Mutating a nanobody against a PqqD family protein

The target was a PqqD family protein from Rothia: MEKQIDPLYLRAEHTAFVYETDLDDSQEGSDKLYLANLLTSELLVLEGSGPVIWDLLDEPKTANTLMTQVAETFEVSVETVEGPVLSFLSSLENQGFVQH

Starting nanobody, numbered sequentially along the chain: EVQLQASGGGLVQAGGSLRLSCAASGRDISYFDVAWFRQAPGKEREFVTAIENFIASKSYTDSVKGRFTISRDNAKNTVYLEMNSLKPEDTAVYYCATALFLPTTNVDDEDEYDYWGQGTQVTVSS

Here is the predicted structure of the unmutated complex.
Amino acid sequence: MEKQIDPLYLRAEHTAFVYETDLDDSQEGSDKLYLANLLTSELLVLEGSGPVIWDLLDEPKTANTLMTQVAETFEVSVETVEGPVLSFLSSLENQGFVQH
Amino acid sequence: EVQLQASGGGLVQAGGSLRLSCAASGRDISYFDVAWFRQAPGKEREFVTAIENFIASKSYTDSVKGRFTISRDNAKNTVYLEMNSLKPEDTAVYYCATALFLPTTNVDDEDEYDYWGQGTQVTVSS
Repeated sequence: MEKQIDPLYLRAEHTAFVYETDLDDSQEGSDKLYLANLLTSELLVLEGSGPVIWDLLDEPKTANTLMTQVAETFEVSVETVEGPVLSFLSSLENQGFVQH
Repeated sequence: EVQLQASGGGLVQAGGSLRLSCAASGRDISYFDVAWFRQAPGKEREFVTAIENFIASKSYTDSVKGRFTISRDNAKNTVYLEMNSLKPEDTAVYYCATALFLPTTNVDDEDEYDYWGQGTQVTVSS
């Protein structure tokens, strides 16, 4: 019988990323993060809260841990972030940038 | 707390262009979803466009696609609406609104937006 554990979300293998400020010396007014799936050549650009969540995935975490950390970061309730964070993680997984 | 100031409206001939500004104060708007809504005389307020907070993604109602562009300048804490190829049907009071961080998946639902600016009038003549 396989042991069931809570799934950990992590950045997918073969994902490259770069912050916009690392590409251009004089970018203003944007905190964009460029993601590329090196297997599919898919590109996704994160901004706003997206790069914050990507940074939190520098180590594998459960969805509940991520939601708690996001809620603490933005000083809002976990209830406020639960739906949006789960939807974002699902979108990243569907596009091949996150796995669990 | 976020305060929003919408500006840049005016009178323009059909085919013309305008740029609306939504300047924010109180909080860093880069972490918010920001939307523009409009209300024509005698009609309900309707969704125009939004810029999302997680992904560099923009949504547009069908009638403005290809003509309107939403953008964000985080250094100025301001969101812009570039309106090109304006039509008389675009005549309305335009409102900007923000969600206090992380709205639900329904960006065109005005009830999801916590902070609203005062409107700016756009009038497009024939």

All structures and binding effects described here were computed, not measured.

The first design combined R27I in CDR1 with F101Y and P103V in CDR3, and predicted binding was much weaker. F101 had rested against target S49, V70, F74 and V76, while R27 and P103 only grazed the target. The mutant could not be placed reliably, and any of the mutations might have been responsible.

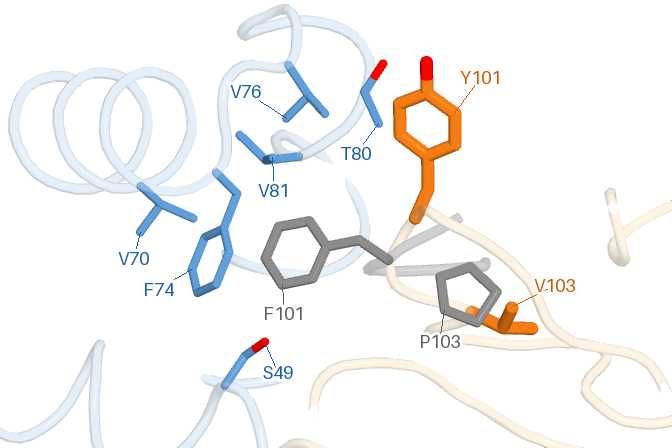
F101Y and P103V overlaid on the earlier pose near target S49, V70, F74 and V76, with old side chains gray, new ones orange and target residues blue. Only one of the repeated predictions is pictured each time, with dashes for its possible hydrogen bonds; some don't hold up in repeat predictions, and the text doesn't count them.

Next came F101Y alone, and the modelled interface deteriorated sharply. This mutation was thus enough to lose a credible binding pose. Tyrosine adds only a hydroxyl, which probably found neither room nor a hydrogen-bond partner in that largely nonpolar patch.

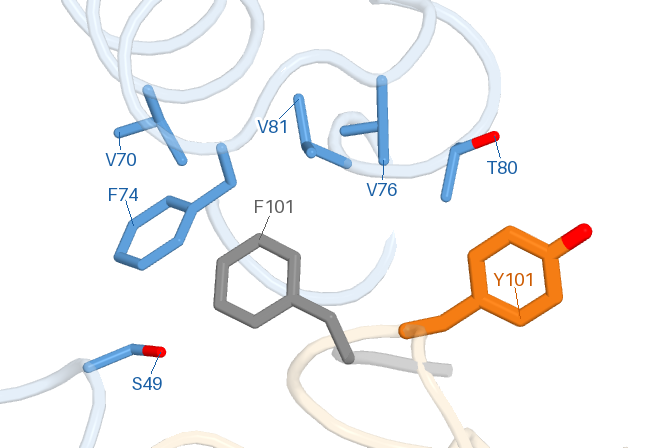
F101Y overlaid on the earlier pose, near target V70, F74 and V76.

With S30N, F101L and L102E together, predicted binding was about unchanged. In CDR1, S30 had brushed target G48, whereas N30 hydrogen-bonded to target D31. L101 kept the contact with target F74, exchanging the others for V81 and P84, and position 102 stayed peripheral. Leucine, being hydrophobic, seemed an acceptable substitute, although its companions could have masked a cost. The starting nanobody remained the parent sequence, the best so far and the base for further mutations.

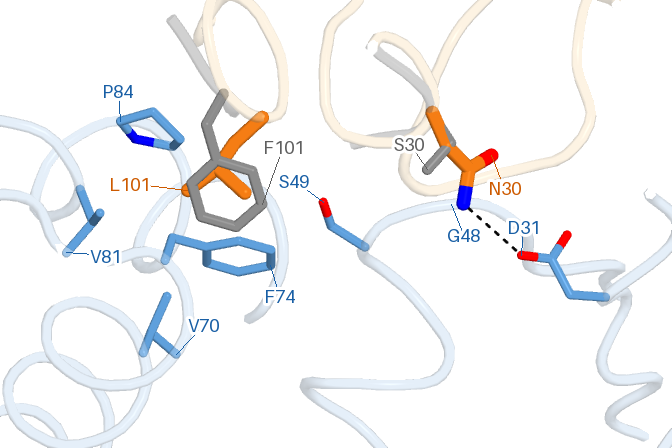
F101L and S30N near target D31, F74, V81 and P84, with the old binder overlaid on the new pose.

N53K, in CDR2, was expected to reduce affinity. N53 had hydrogen-bonded to target S49, including its backbone, and paired backbone to backbone with target G48. With lysine, no dependable pose emerged, suggesting that a long, charged side chain could not replace the compact amide.

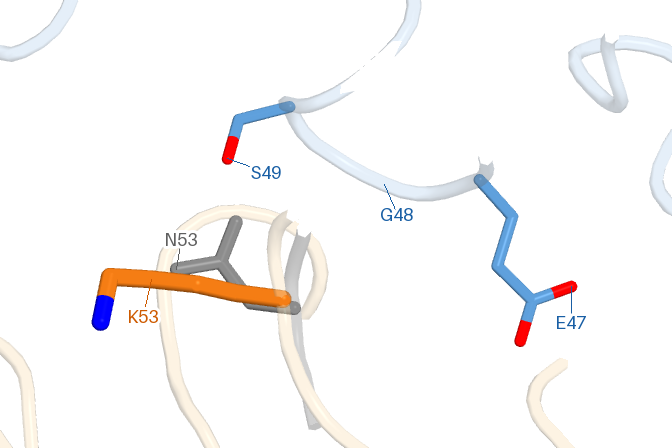
N53K beside target E47, G48 and S49.

The design carrying N53I and I55L was less likely to bind, by the model, and its placement was uncertain. Isoleucine at 53 has no side-chain group to hydrogen-bond with target S49. Leucine kept the hydrophobic character of I55, which had lain against target L44 and F88, so N53I was the likelier cause, though neither was tested alone.

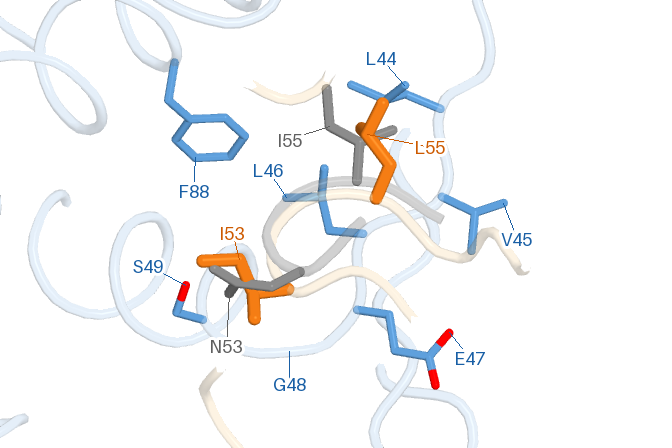
N53I and I55L near target L44, G48, S49 and F88.

F54G with I55G weakened predicted binding. F54 had packed against target S49, I53, P84 and F88 while its backbone bonded to target E47. Glycines removed that ring and its hydrophobic neighbour and probably loosened CDR2, leaving no convincing pose.

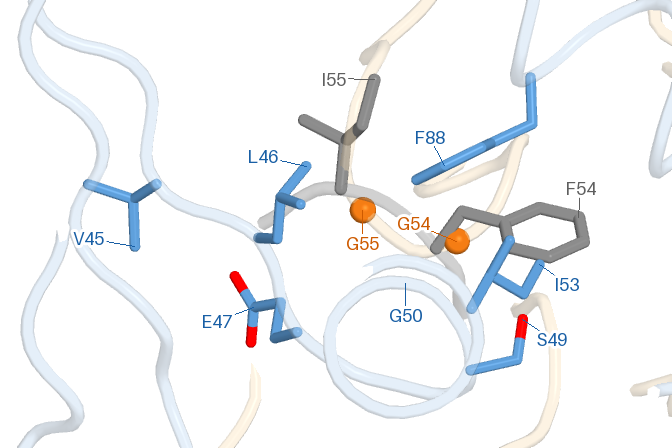
F54G and I55G near target E47, I53 and F88.

When V34L and P103Y were introduced, the modelled interface improved. Neither valine nor leucine at CDR1 position 34 touched the target consistently. P103 had just reached target P84, but Y103 lay along the helix at P84, S87, F88 and S91 and hydrogen-bonded to S91. That added surface plausibly explained the gain, though an indirect contribution from V34L could not be excluded. This design became the parent sequence.

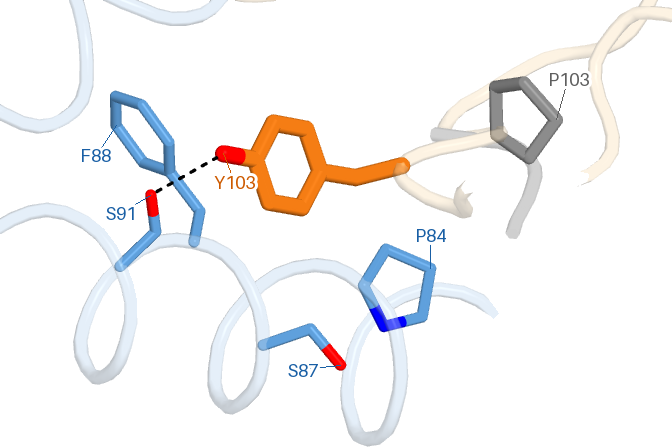
P103Y against target P84, S87, F88 and S91, with the old binder overlaid on the new pose.

Pairing A56V with F101K made predicted binding much weaker, with no settled pose. A56, in CDR2, had sat against target V45 and E47, its backbone bonded to the strand at V45. A branched valine may have crowded that pairing, while lysine brought a charge to the nonpolar patch of target V70, F74, V81 and P84.

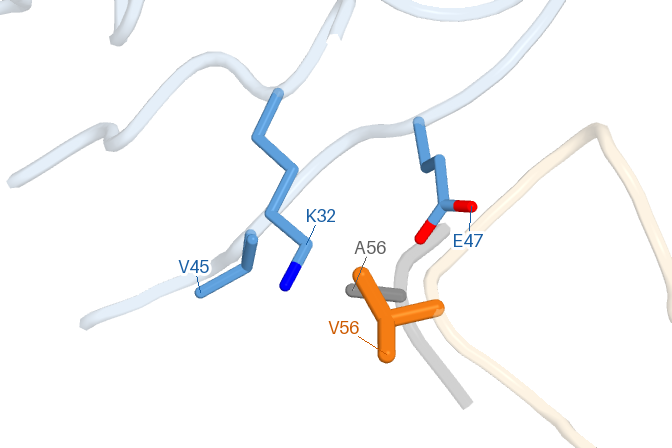
A56V near target K32, V45 and E47.

F54G and A56G together were expected to reduce affinity greatly. The complex could not be modelled with confidence. Glycine can still form backbone hydrogen bonds, so losing the F54 ring from target I53, P84 and F88 seemed more serious than losing the A56 methyl, but this design did not separate the two.

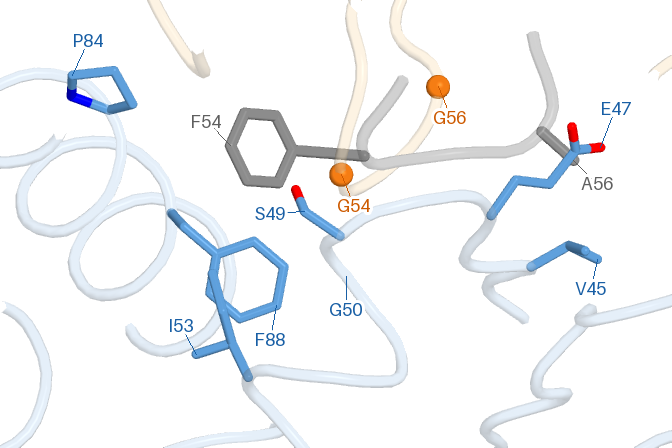
F54G and A56G near target V45, E47, I53 and F88.

The next design carried N53S, A56V and F101N, and it was far less likely to bind, by the model. Serine may have been too short to reproduce the bonds from N53 to target S49, valine added bulk beside target V45, and asparagine put a polar group where F101 had met nonpolar ones. With no trustworthy pose, the blame could not be divided.

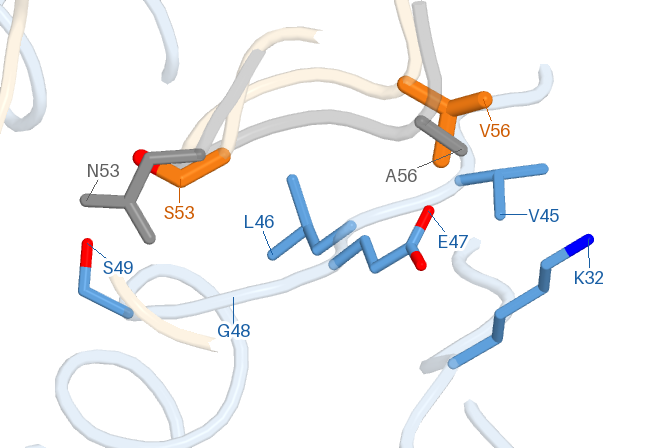
N53S and A56V near target V45, E47, G48 and S49.

F54W with Y103E left expected affinity roughly where it was. W54 retained the contacts of phenylalanine, including the backbone bond to target E47, so the site apparently accepted a larger aromatic ring. E103 lay against target G83, P84 and S87, giving up F88 and S91. Either both mutations mattered little or their effects offset each other, and the parent sequence was kept.

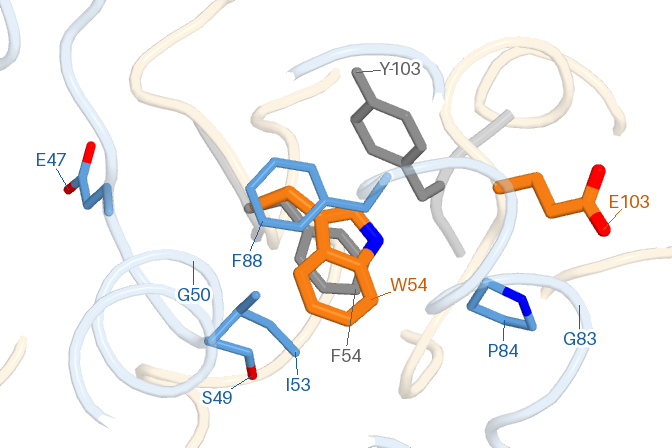
F54W and Y103E near target I53, G83, P84 and F88.

After N53L, F54R and I55F, the modelled interface deteriorated severely and had no clear pose. Leucine removed the amide facing target S49, arginine brought charge to the hydrophobic site around target I53 and F88, and phenylalanine added bulk by target L44. Each could have contributed.

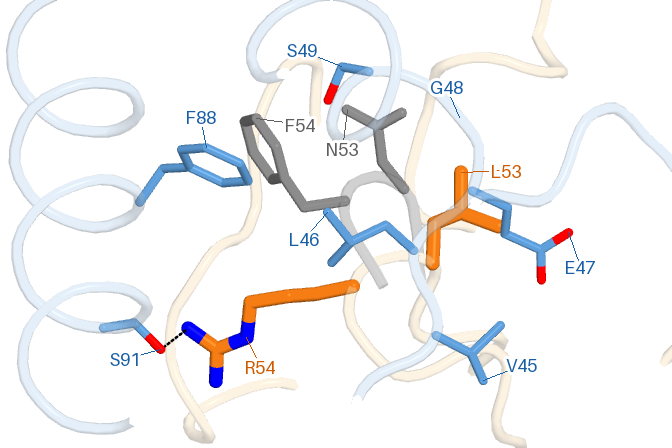
F54R and N53L near target E47, S49 and F88.

R27M with N53T gave much weaker predicted binding. In this parent sequence, R27 hydrogen-bonded to the backbone of target F74, which a methionine side chain could not do. Threonine, though polar, differs from asparagine in reach and branching. As with every other replacement of N53, no reliable pose was found, pointing to a specific need for its amide.

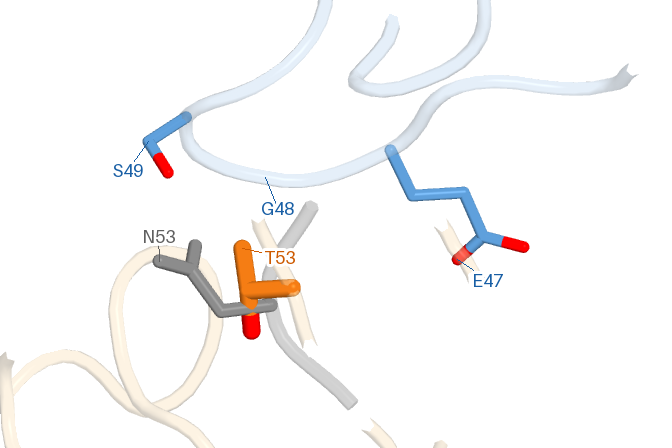
N53T beside target E47, G48 and S49.

The single mutation F54V was expected to reduce affinity, and it left the pose uncertain. Valine is hydrophobic but probably too small to span target I53, P84 and F88 as phenylalanine and tryptophan had. Size appeared to matter here as well as nonpolar character.

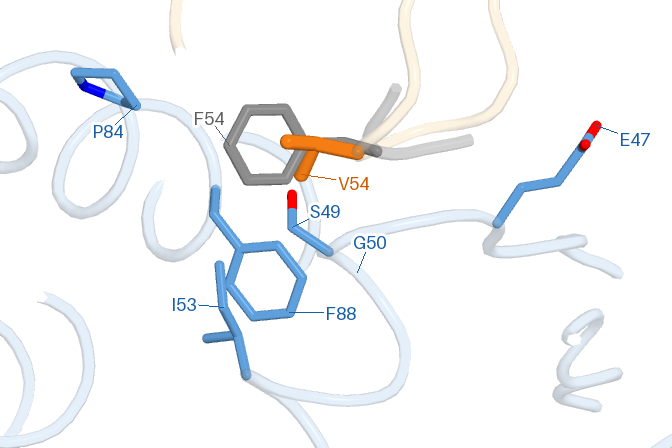
F54V near target I53, P84 and F88.

With L102I in CDR3, predicted binding was stronger. L102 had made no lasting contact and I102 only grazed target P84, so direct contact did not explain the result. The branched side chain may instead have adjusted the loop. F54 exchanged target S49 for V85, I55 gained target F88 and F101 gained target S49, while Y103 lost target F88 and its hydrogen bond to S91. That bond was evidently dispensable, and this design became the parent sequence.

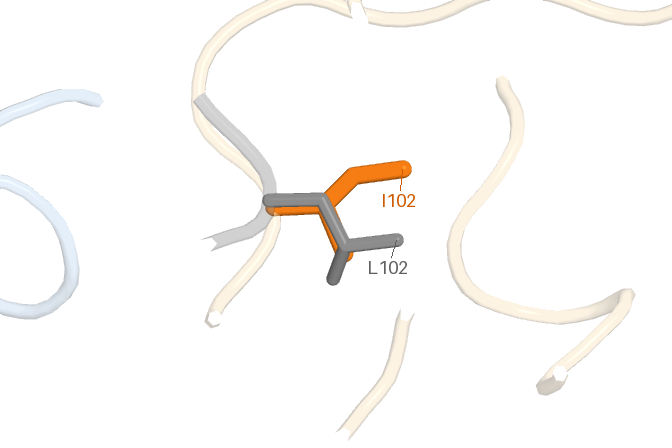
L102I, with no target residue close enough to be drawn.

Combining S57A and F101Y made the nanobody much less likely to bind, by the model. S57, in CDR2, had no regular target contact, whereas F101 was nestled among target S49, V70, F74, V81, P84 and V85. Since F101Y alone had already abolished a credible pose, it probably did so again here.

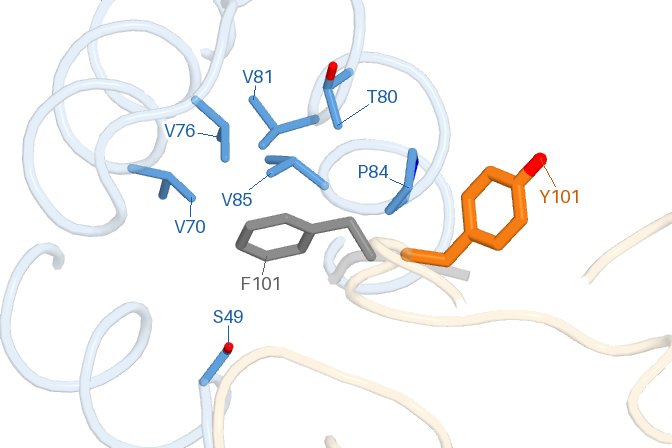
F101Y near target S49, V70, V81, P84 and V85.

S30R made no appreciable difference to predicted binding. S30 had lightly touched target D31 and G48, and R30 packed against D31. Despite their opposite charges, no salt bridge appeared between them, and the parent sequence stayed as it was.

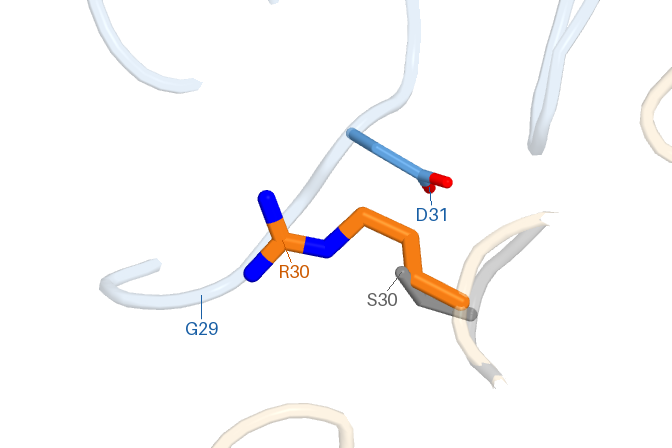
S30R beside target G29 and D31.

S30R was then combined with I55M and A56G, and this design was expected to enhance affinity. R30 again lay against target D31. The longer, flexible M55 kept the contacts of isoleucine with target L44 and F88 and also reached L46. G56 lost the bond and packing that alanine had made with target V45 and only brushed E47. Nearby, N53 rearranged its hydrogen bonds to target S49, and F54 gained a backbone bond to target G50. Because S30R alone had been neutral, the gain probably involved M55, G56 or both, perhaps by letting CDR2 settle differently. All three mutations were kept.

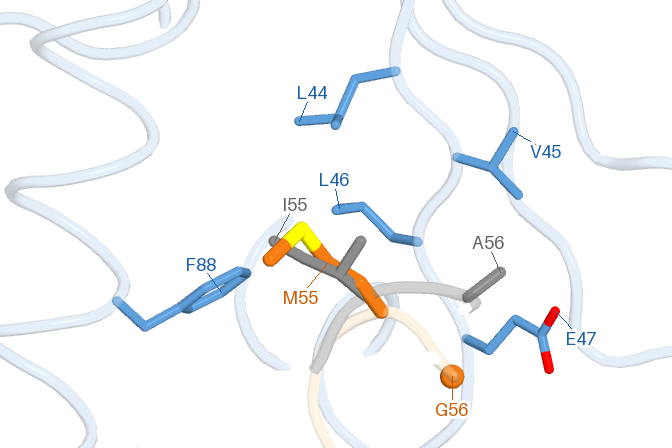
I55M and A56G near target L44, V45, L46, E47 and F88.

This last design was the best overall, carrying S30R, V34L, I55M, A56G, L102I and P103Y. Its interface was modelled with confidence, and its predicted binding was much stronger than that of the starting nanobody.

Final sequence: EVQLQASGGGLVQAGGSLRLSCAASGRDIRYFDLAWFRQAPGKEREFVTAIENFMGSKSYTDSVKGRFTISRDNAKNTVYLEMNSLKPEDTAVYYCATALFIYTTNVDDEDEYDYWGQGTQVTVSS

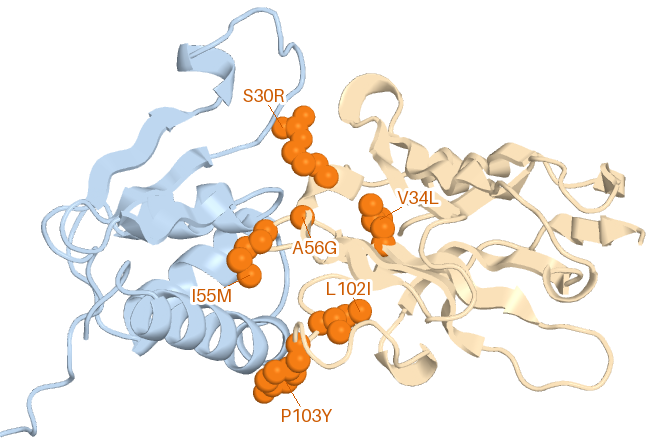
The whole final complex, with the target pale blue, the binder pale orange and side chains that differ from the start as orange spheres.

For this target, the predictions favored a nanobody anchored by CDR2 and by position 101 of CDR3. They favored asparagine at 53 to hydrogen-bond with target S49, a large aromatic at 54 against target I53, P84, V85 and F88, and a hydrophobic side chain such as methionine at 55 against target L44, L46 and F88. Position 101 suited phenylalanine, or possibly leucine, in the patch around target V70, F74 and V81. Position 56 was best kept small, and isoleucine at 102 and tyrosine at 103 were favored beside the target's P84 helix, although 103 also tolerated glutamate in one combination. Around this core in the final model, binder R27 bonded to the backbone of target F74, binder Y31 packed against target G48, S49 and F74, and framework R72 formed salt bridges with target D31 and E47. The predictions argued against replacing N53, putting a small or charged residue at 54, or placing a polar or charged group at 101, even a single added hydroxyl.